The target was a thioredoxin-like fold domain-containing protein from Clostridia.

Target sequence: MAVDVVVFGTTAPSSGCGCCSTACCDPRQSMEKEAGGLKGSLVERFGEGVRFRYVDIMSKEMKDYPEIQKILNRVHLPLTVINGKPSFHGGLSVEKIAGAVSELLK

Starting nanobody, numbered sequentially along the chain: QVKLEESGGGLVQAGGSLRLSCAASGRTSSLSVVGWFRQTPGKERELVAAIWFETGGTHYADSVKGRFTISRDNAKSTVYLQMNSLKPEDTAVYYCAAIDDDRNVLYWGPGTQVTVSS

Folding the sequences together gives this model.
Amino acid sequence: MAVDVVVFGTTAPSSGCGCCSTACCDPRQSMEKEAGGLKGSLVERFGEGVRFRYVDIMSKEMKDYPEIQKILNRVHLPLTVINGKPSFHGGLSVEKIAGAVSELLK
Amino acid sequence: QVKLEESGGGLVQAGGSLRLSCAASGRTSSLSVVGWFRQTPGKERELVAAIWFETGGTHYADSVKGRFTISRDNAKSTVYLQMNSLKPEDTAVYYCAAIDDDRNVLYWGPGTQVTVSS
């Protein structure tokens, strides 16, 4: 049975790119990028034992998470939810999250 | 279509307050979440606050928690951002954005300038 890991965070709107002389999109869109690194680490360690999603809180997917909507004013993003339980917030620690996943896979 | 229009921006001294309004018109019955974003020159828009209509749940960026409050007037299809204890770093163009669940579309207002002088 795979452990479900969902990270809630923000994504820069695509229309915000335009006036700078460097990249069209600001490379400081770090929360989703950091979550991609976490996904890679979890998949490397646990393979099919873990399922990972990143959810932008300004997206229609939030309709499926009313319980998360109710708590977002009390947590710091990014918020990590493991098997439906809010587990970590305010950062993405690969070691803490991987440890929690490992315990659930026992 | 949905049209969003911000109002309430302007110039204010540090420590002061402003209230922004986001008025939604058109086919608004399927809107599910409204957010306020802000943008300074050379940076991408950042989410400042959001409110989900179904649950009344809210979210605030860390930089504004305790100072800003998002609220909704259901009768007028209007969302407000109360900004207290304003700082010069709050200076930005503020945008209202809304998600329409039926069309899976993000709508934006044209933006309103907020300038906080020291």

Every structure and outcome here reflects a computer prediction of the interface, and none was measured in a lab.

## Round 1: position 57

With isoleucine in place of Gly57 in the binder's CDR2, interaction with the target was predicted to be strongly disfavoured. The glycine had only brushed the target's helical Gln69 and Lys70, and the variant had no reliable pose. A branched side chain may not have fitted so near that helix.

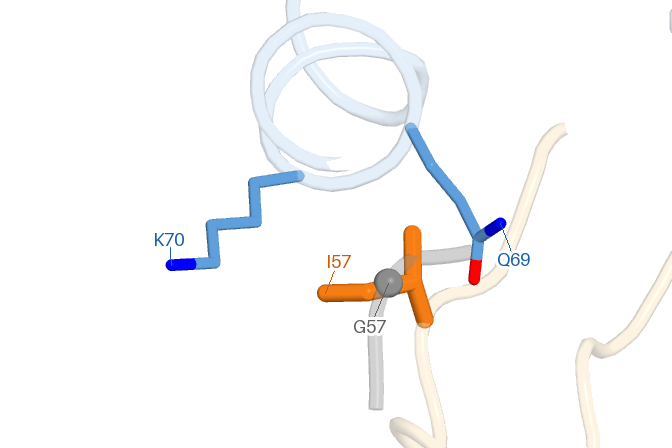
Isoleucine (orange) in place of the binder's Gly57 (gray), with the target's Gln69 and Lys70 in blue. The close-ups each come from a single predicted structure, whose polar contacts are dashed; a bond that most other predictions lack is treated as absent in the text.

## Round 2: position 57

The variant with glutamate in place of Gly57 behaved as a badly compromised binder in the prediction. Glutamate could in principle have paired with the target's Lys70, but no dependable pose emerged. Since greasy and charged replacements fared alike, glycine's size or backbone flexibility probably mattered.

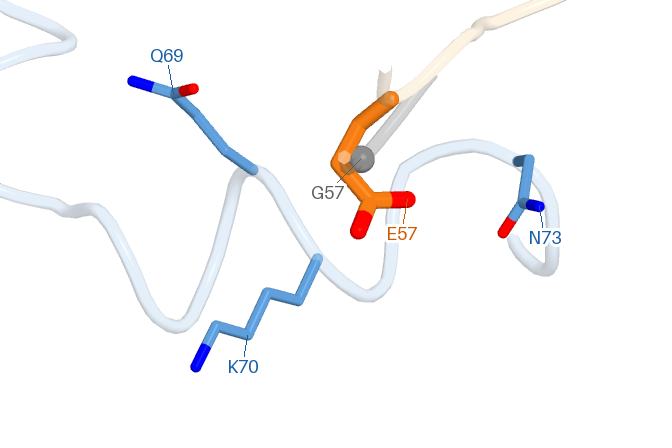
Glutamate in place of Gly57, with the target's Gln69, Lys70 and Asn73.

## Round 3: position 55

When isoleucine was introduced in place of Thr55 in CDR2, the predicted verdict for binding was impairment. Threonine had rested against the target's Pro66, Gln69 and Lys70 and hydrogen-bonded to Gln69. Isoleucine, which has no hydroxyl, still touched Pro66 and Gln69 but lost the bond and the Lys70 contact. Those losses apparently outweighed a new contact between the binder's Asp101 and the target's Lys63.

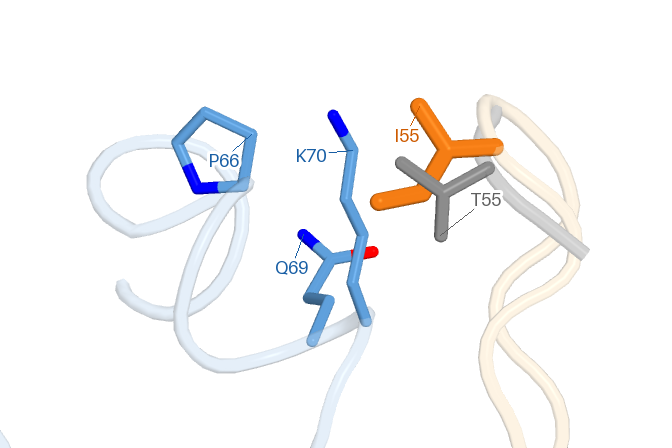
Isoleucine in place of Thr55, with the target's Pro66, Gln69 and Lys70.

## Round 4: positions 101 and 104

With isoleucine in place of Asp101 and leucine in place of Asn104, both in CDR3, the modelled interaction was heavily disfavoured. Asp101 had grazed the target's Lys60 and Lys63, and Asn104 had leaned on Lys60. The variant could not be placed with confidence. Hydrophobic residues plausibly suited this charged patch poorly, though neither swap could be blamed alone.

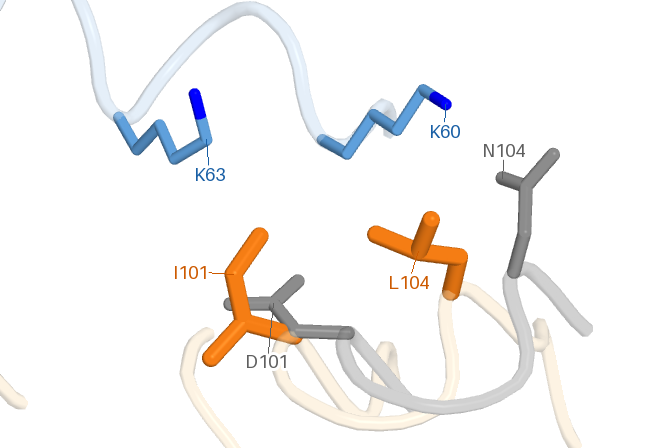
Isoleucine in place of Asp101 and leucine in place of Asn104, with the target's Lys60 and Lys63.

## Round 5: position 101

The variant with histidine in place of Asp101 came out as a weaker predicted binder. Both residues made only glancing contact with the target's Lys60 and Lys63, so contacts did not explain the drop. Losing a negative charge near these lysines was a possible cause.

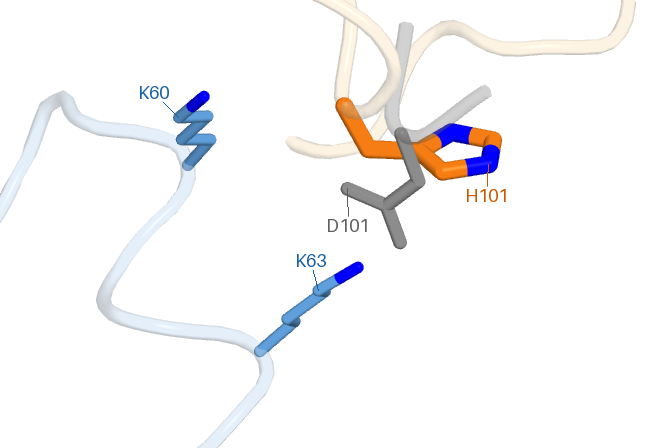
Histidine in place of Asp101, with the target's Lys60 and Lys63.

## Round 6: position 59

For glycine in place of His59 in CDR2, the computed verdict was severe impairment. The histidine had lain against the target's Ile57 and Leu77, and without it the pose became uncertain. Removing the ring likely left those hydrophobic loop residues uncovered, and glycine may also have loosened the binder's backbone.

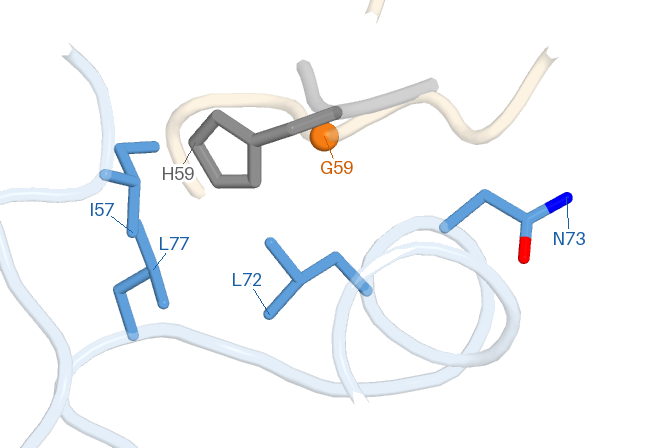
Glycine in place of His59, with the target's Ile57, Leu72, Asn73 and Leu77.

## Round 7: positions 33 and 102

With proline in place of Val33 in CDR1 and glutamate in place of Asp102 in CDR3, interaction was predicted to be favoured. Valine had hardly reached the target's Met58, whereas proline's nonpolar ring settled against it. Neither acid at 102 made lasting contact, but the neighbouring Asp101 now met the target's Lys63. The swaps were not tested apart, so the credit could not be divided. Both were carried into the new running best.

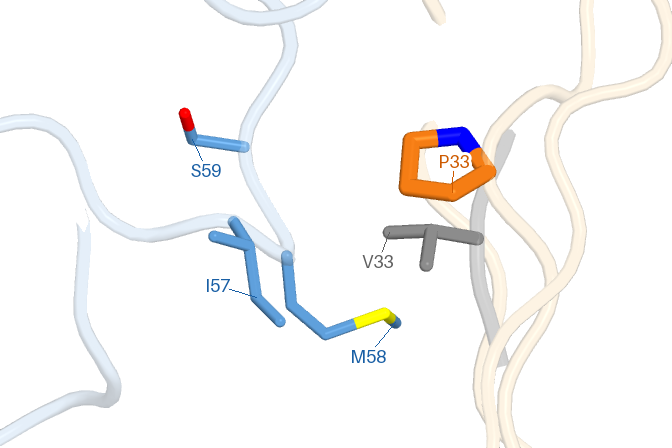
Proline in place of Val33, with the target's Ile57, Met58 and Ser59.

## Round 8: position 52

The variant with tyrosine in place of Trp52 in CDR2 was modelled as an improved binder. Tryptophan had packed against the target's Ile57, Met62, Gln69 and Leu72. Tyrosine kept the last three and hydrogen-bonded to the backbone of Ile57, suggesting that this site suited an aromatic ring with a polar tip. The binder's His59 also traded a hydrogen bond to the backbone of the target's Leu72 for packing against that residue. Tyr52 joined the running best.

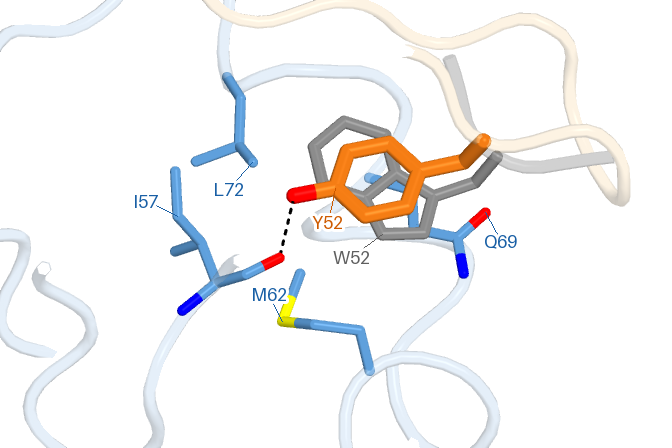
Tyrosine in place of Trp52, with the target's Ile57, Met62, Gln69 and Leu72.

## Round 9: position 57

When phenylalanine went in place of Gly57, the verdict was a large loss in predicted binding. Where glycine had skimmed the target's Gln69, the ring pressed on Gln69 and Lys70, and the binder's Leu47 gained contact with the target's Thr10. However, the binder's Thr55 lost its packing against Pro66, Gln69 and Lys70. Bulk at 57 seemed to push the loop off the helix, which would also fit the isoleucine and glutamate results.

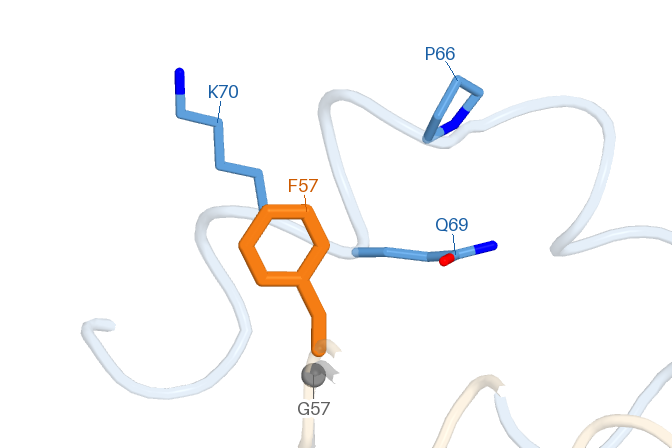
Phenylalanine in place of Gly57, with the target's Pro66, Gln69 and Lys70.

## Round 10: positions 35 and 52

With valine in place of Gly35 in CDR1 and leucine in place of Tyr52, the computed interaction was sharply disfavoured. Gly35 had sat at the edge of the target's Met58, and no trustworthy pose remained after the swaps. Valine may have crowded that methionine, while leucine could not supply tyrosine's hydrogen bond. Either or both could have been responsible.

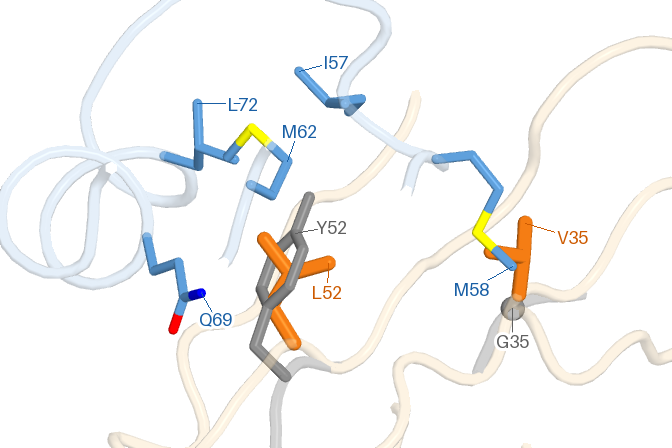
Leucine in place of Tyr52 and valine in place of Gly35, laid onto the earlier design's pose, with the target's Ile57, Met58, Met62, Gln69 and Leu72.

## Round 11: position 103

The variant with tyrosine in place of Arg103 in CDR3 was predicted to bind about as well as the running best. Neither residue touched the target consistently, which probably explained the tolerance. The binder's Phe37 picked up contact with the target's Pro13, but the swap was not kept.

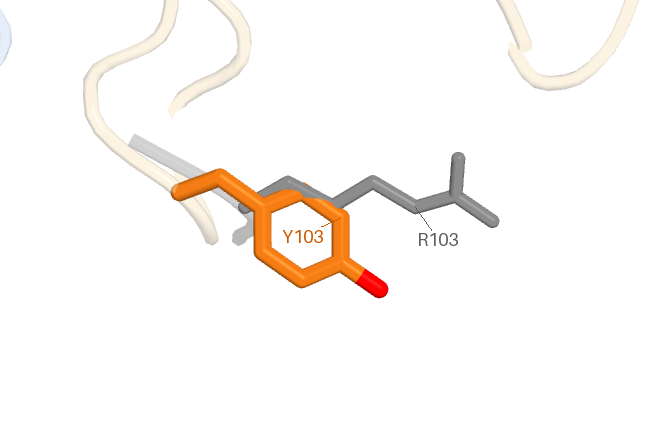
Tyrosine in place of Arg103, with the old binder laid onto the new pose and no target residue close enough to draw.

## Round 12: positions 52 and 101

For arginine in place of Tyr52 and glutamate in place of Asp101, the modelled verdict was major impairment. Tyr52 had occupied a largely hydrophobic site, and Asp101 had by now formed a salt bridge with the target's Lys63. The variant found no convincing pose. A charge beside the target's Met62 and Leu72 looked the more disruptive change, but the longer acid may also have contributed.

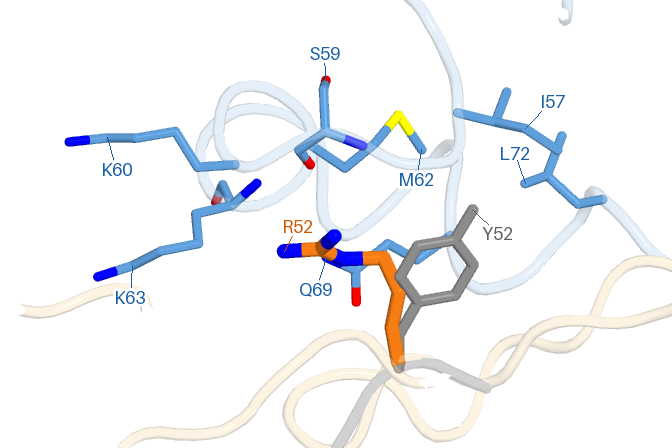
Arginine in place of Tyr52, laid onto the earlier design's pose, with target residues including Ile57, Met62, Gln69 and Leu72.

## Round 13: position 105

With aspartate in place of Val105 in CDR3, interaction was favoured in the prediction. Neither side chain held a contact with the target, so the effect appeared indirect. The binder's Asn104 switched from packing against the target's Lys60 to hydrogen-bonding with it, and the binder's Leu106 reached the target's Met58. The aspartate may have reshaped the loop or complemented the target's lysines from a distance. It became part of the running best.

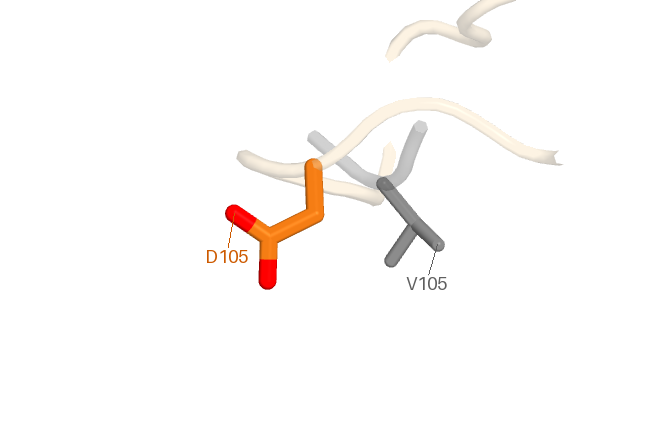
Aspartate in place of Val105, with the old binder laid onto the new pose and no target residue near enough to show.

## Round 14: positions 99 and 103

The variant with arginine in place of Ile99 and tyrosine in place of Arg103, both in CDR3, behaved as a binder roughly equivalent to the running best in the model. Isoleucine had touched the target's Lys60, and arginine kept that contact, reached Ser59 and hydrogen-bonded to the backbone of Met58. Meanwhile, the backbone hydrogen bond from position 103 to Lys60 faded to a faint touch, and the binder's Leu106 left Met58. Gains and losses may have cancelled, and neither swap was retained.

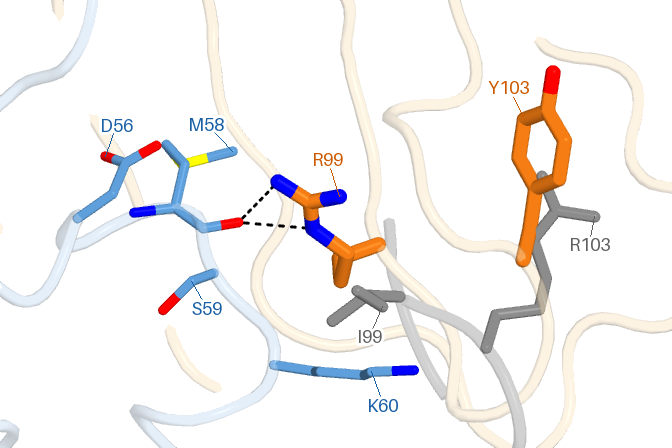
Arginine in place of Ile99 and tyrosine in place of Arg103, with the target's Asp56, Met58, Ser59 and Lys60.

## Round 15: position 99

When arginine alone was put in place of Ile99, the predicted verdict was essentially no change. It made the same contacts with the target's Met58, Ser59 and Lys60, this time without losses elsewhere, so cancellation could not be the whole story. Perhaps confining a flexible, positive side chain beside a lysine cost what the new bond earned. Ile99 stayed.

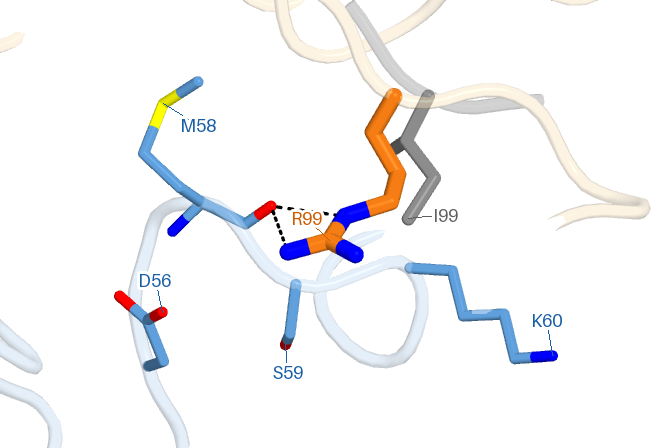
Arginine in place of Ile99, with the target's Asp56, Met58, Ser59 and Lys60.

## Round 16: positions 33 and 52

With aspartate in place of Pro33 and threonine in place of Tyr52, interaction was expected to be greatly disfavoured, and the pose was unresolved. Aspartate put a charge where proline had met the target's Met58, and threonine was probably too short to span the site between the target's Ile57 and Leu72. Their separate effects remained unknown.

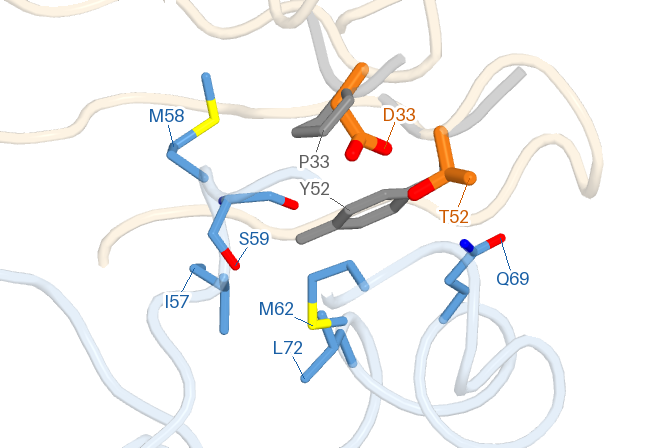
Threonine in place of Tyr52 and aspartate in place of Pro33, laid onto the earlier design's pose, with target residues including Ile57, Met58, Met62 and Leu72.

## The overall best and what the target wanted

The best design came from round 13 and carried Pro33, Tyr52, Glu102 and Asp105. It had a confidently modelled interface and was predicted to bind far better than the starting nanobody.

Final sequence: QVKLEESGGGLVQAGGSLRLSCAASGRTSSLSPVGWFRQTPGKERELVAAIYFETGGTHYADSVKGRFTISRDNAKSTVYLQMNSLKPEDTAVYYCAAIDDERNDLYWGPGTQVTVSS

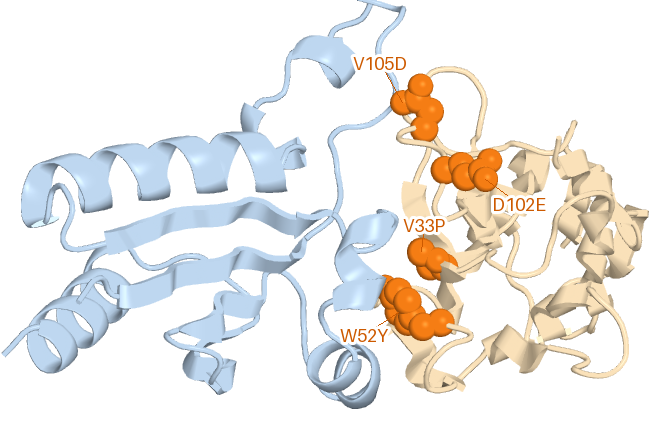
The final complex, with the target in pale blue, the binder in pale orange and the side chains that differ from the start as orange spheres.

The predictions favoured hydrophobic cover for the target's Ile57 and Met58, supplied between them by the binder's Pro33, Phe37, Leu47, His59 and Leu106. At binder position 52, they preferred an aromatic ring that could lie against the target's Met62, Gln69 and Leu72 while hydrogen-bonding to the backbone of Ile57.

Around that core, they favoured polar partners. The binder's Thr55 and Glu54 bonded to the target's Gln69, Glu54 paired with Lys63, and Asn104 bonded to Lys60. The binder's Thr58 and Asp62, never varied, held the target's Asn73 backbone and His76, respectively. Acids at binder positions 101 and 105 were preferred to the alternatives tried, while 99 and 103 tolerated change without benefit.

The predictions argued against adding a side chain at binder position 57, stripping the ring from 59 or losing the hydroxyl at 55. Non-aromatic residues at 52 and hydrophobic ones at 101 and 104 also looked risky, although these were only tried in paired swaps.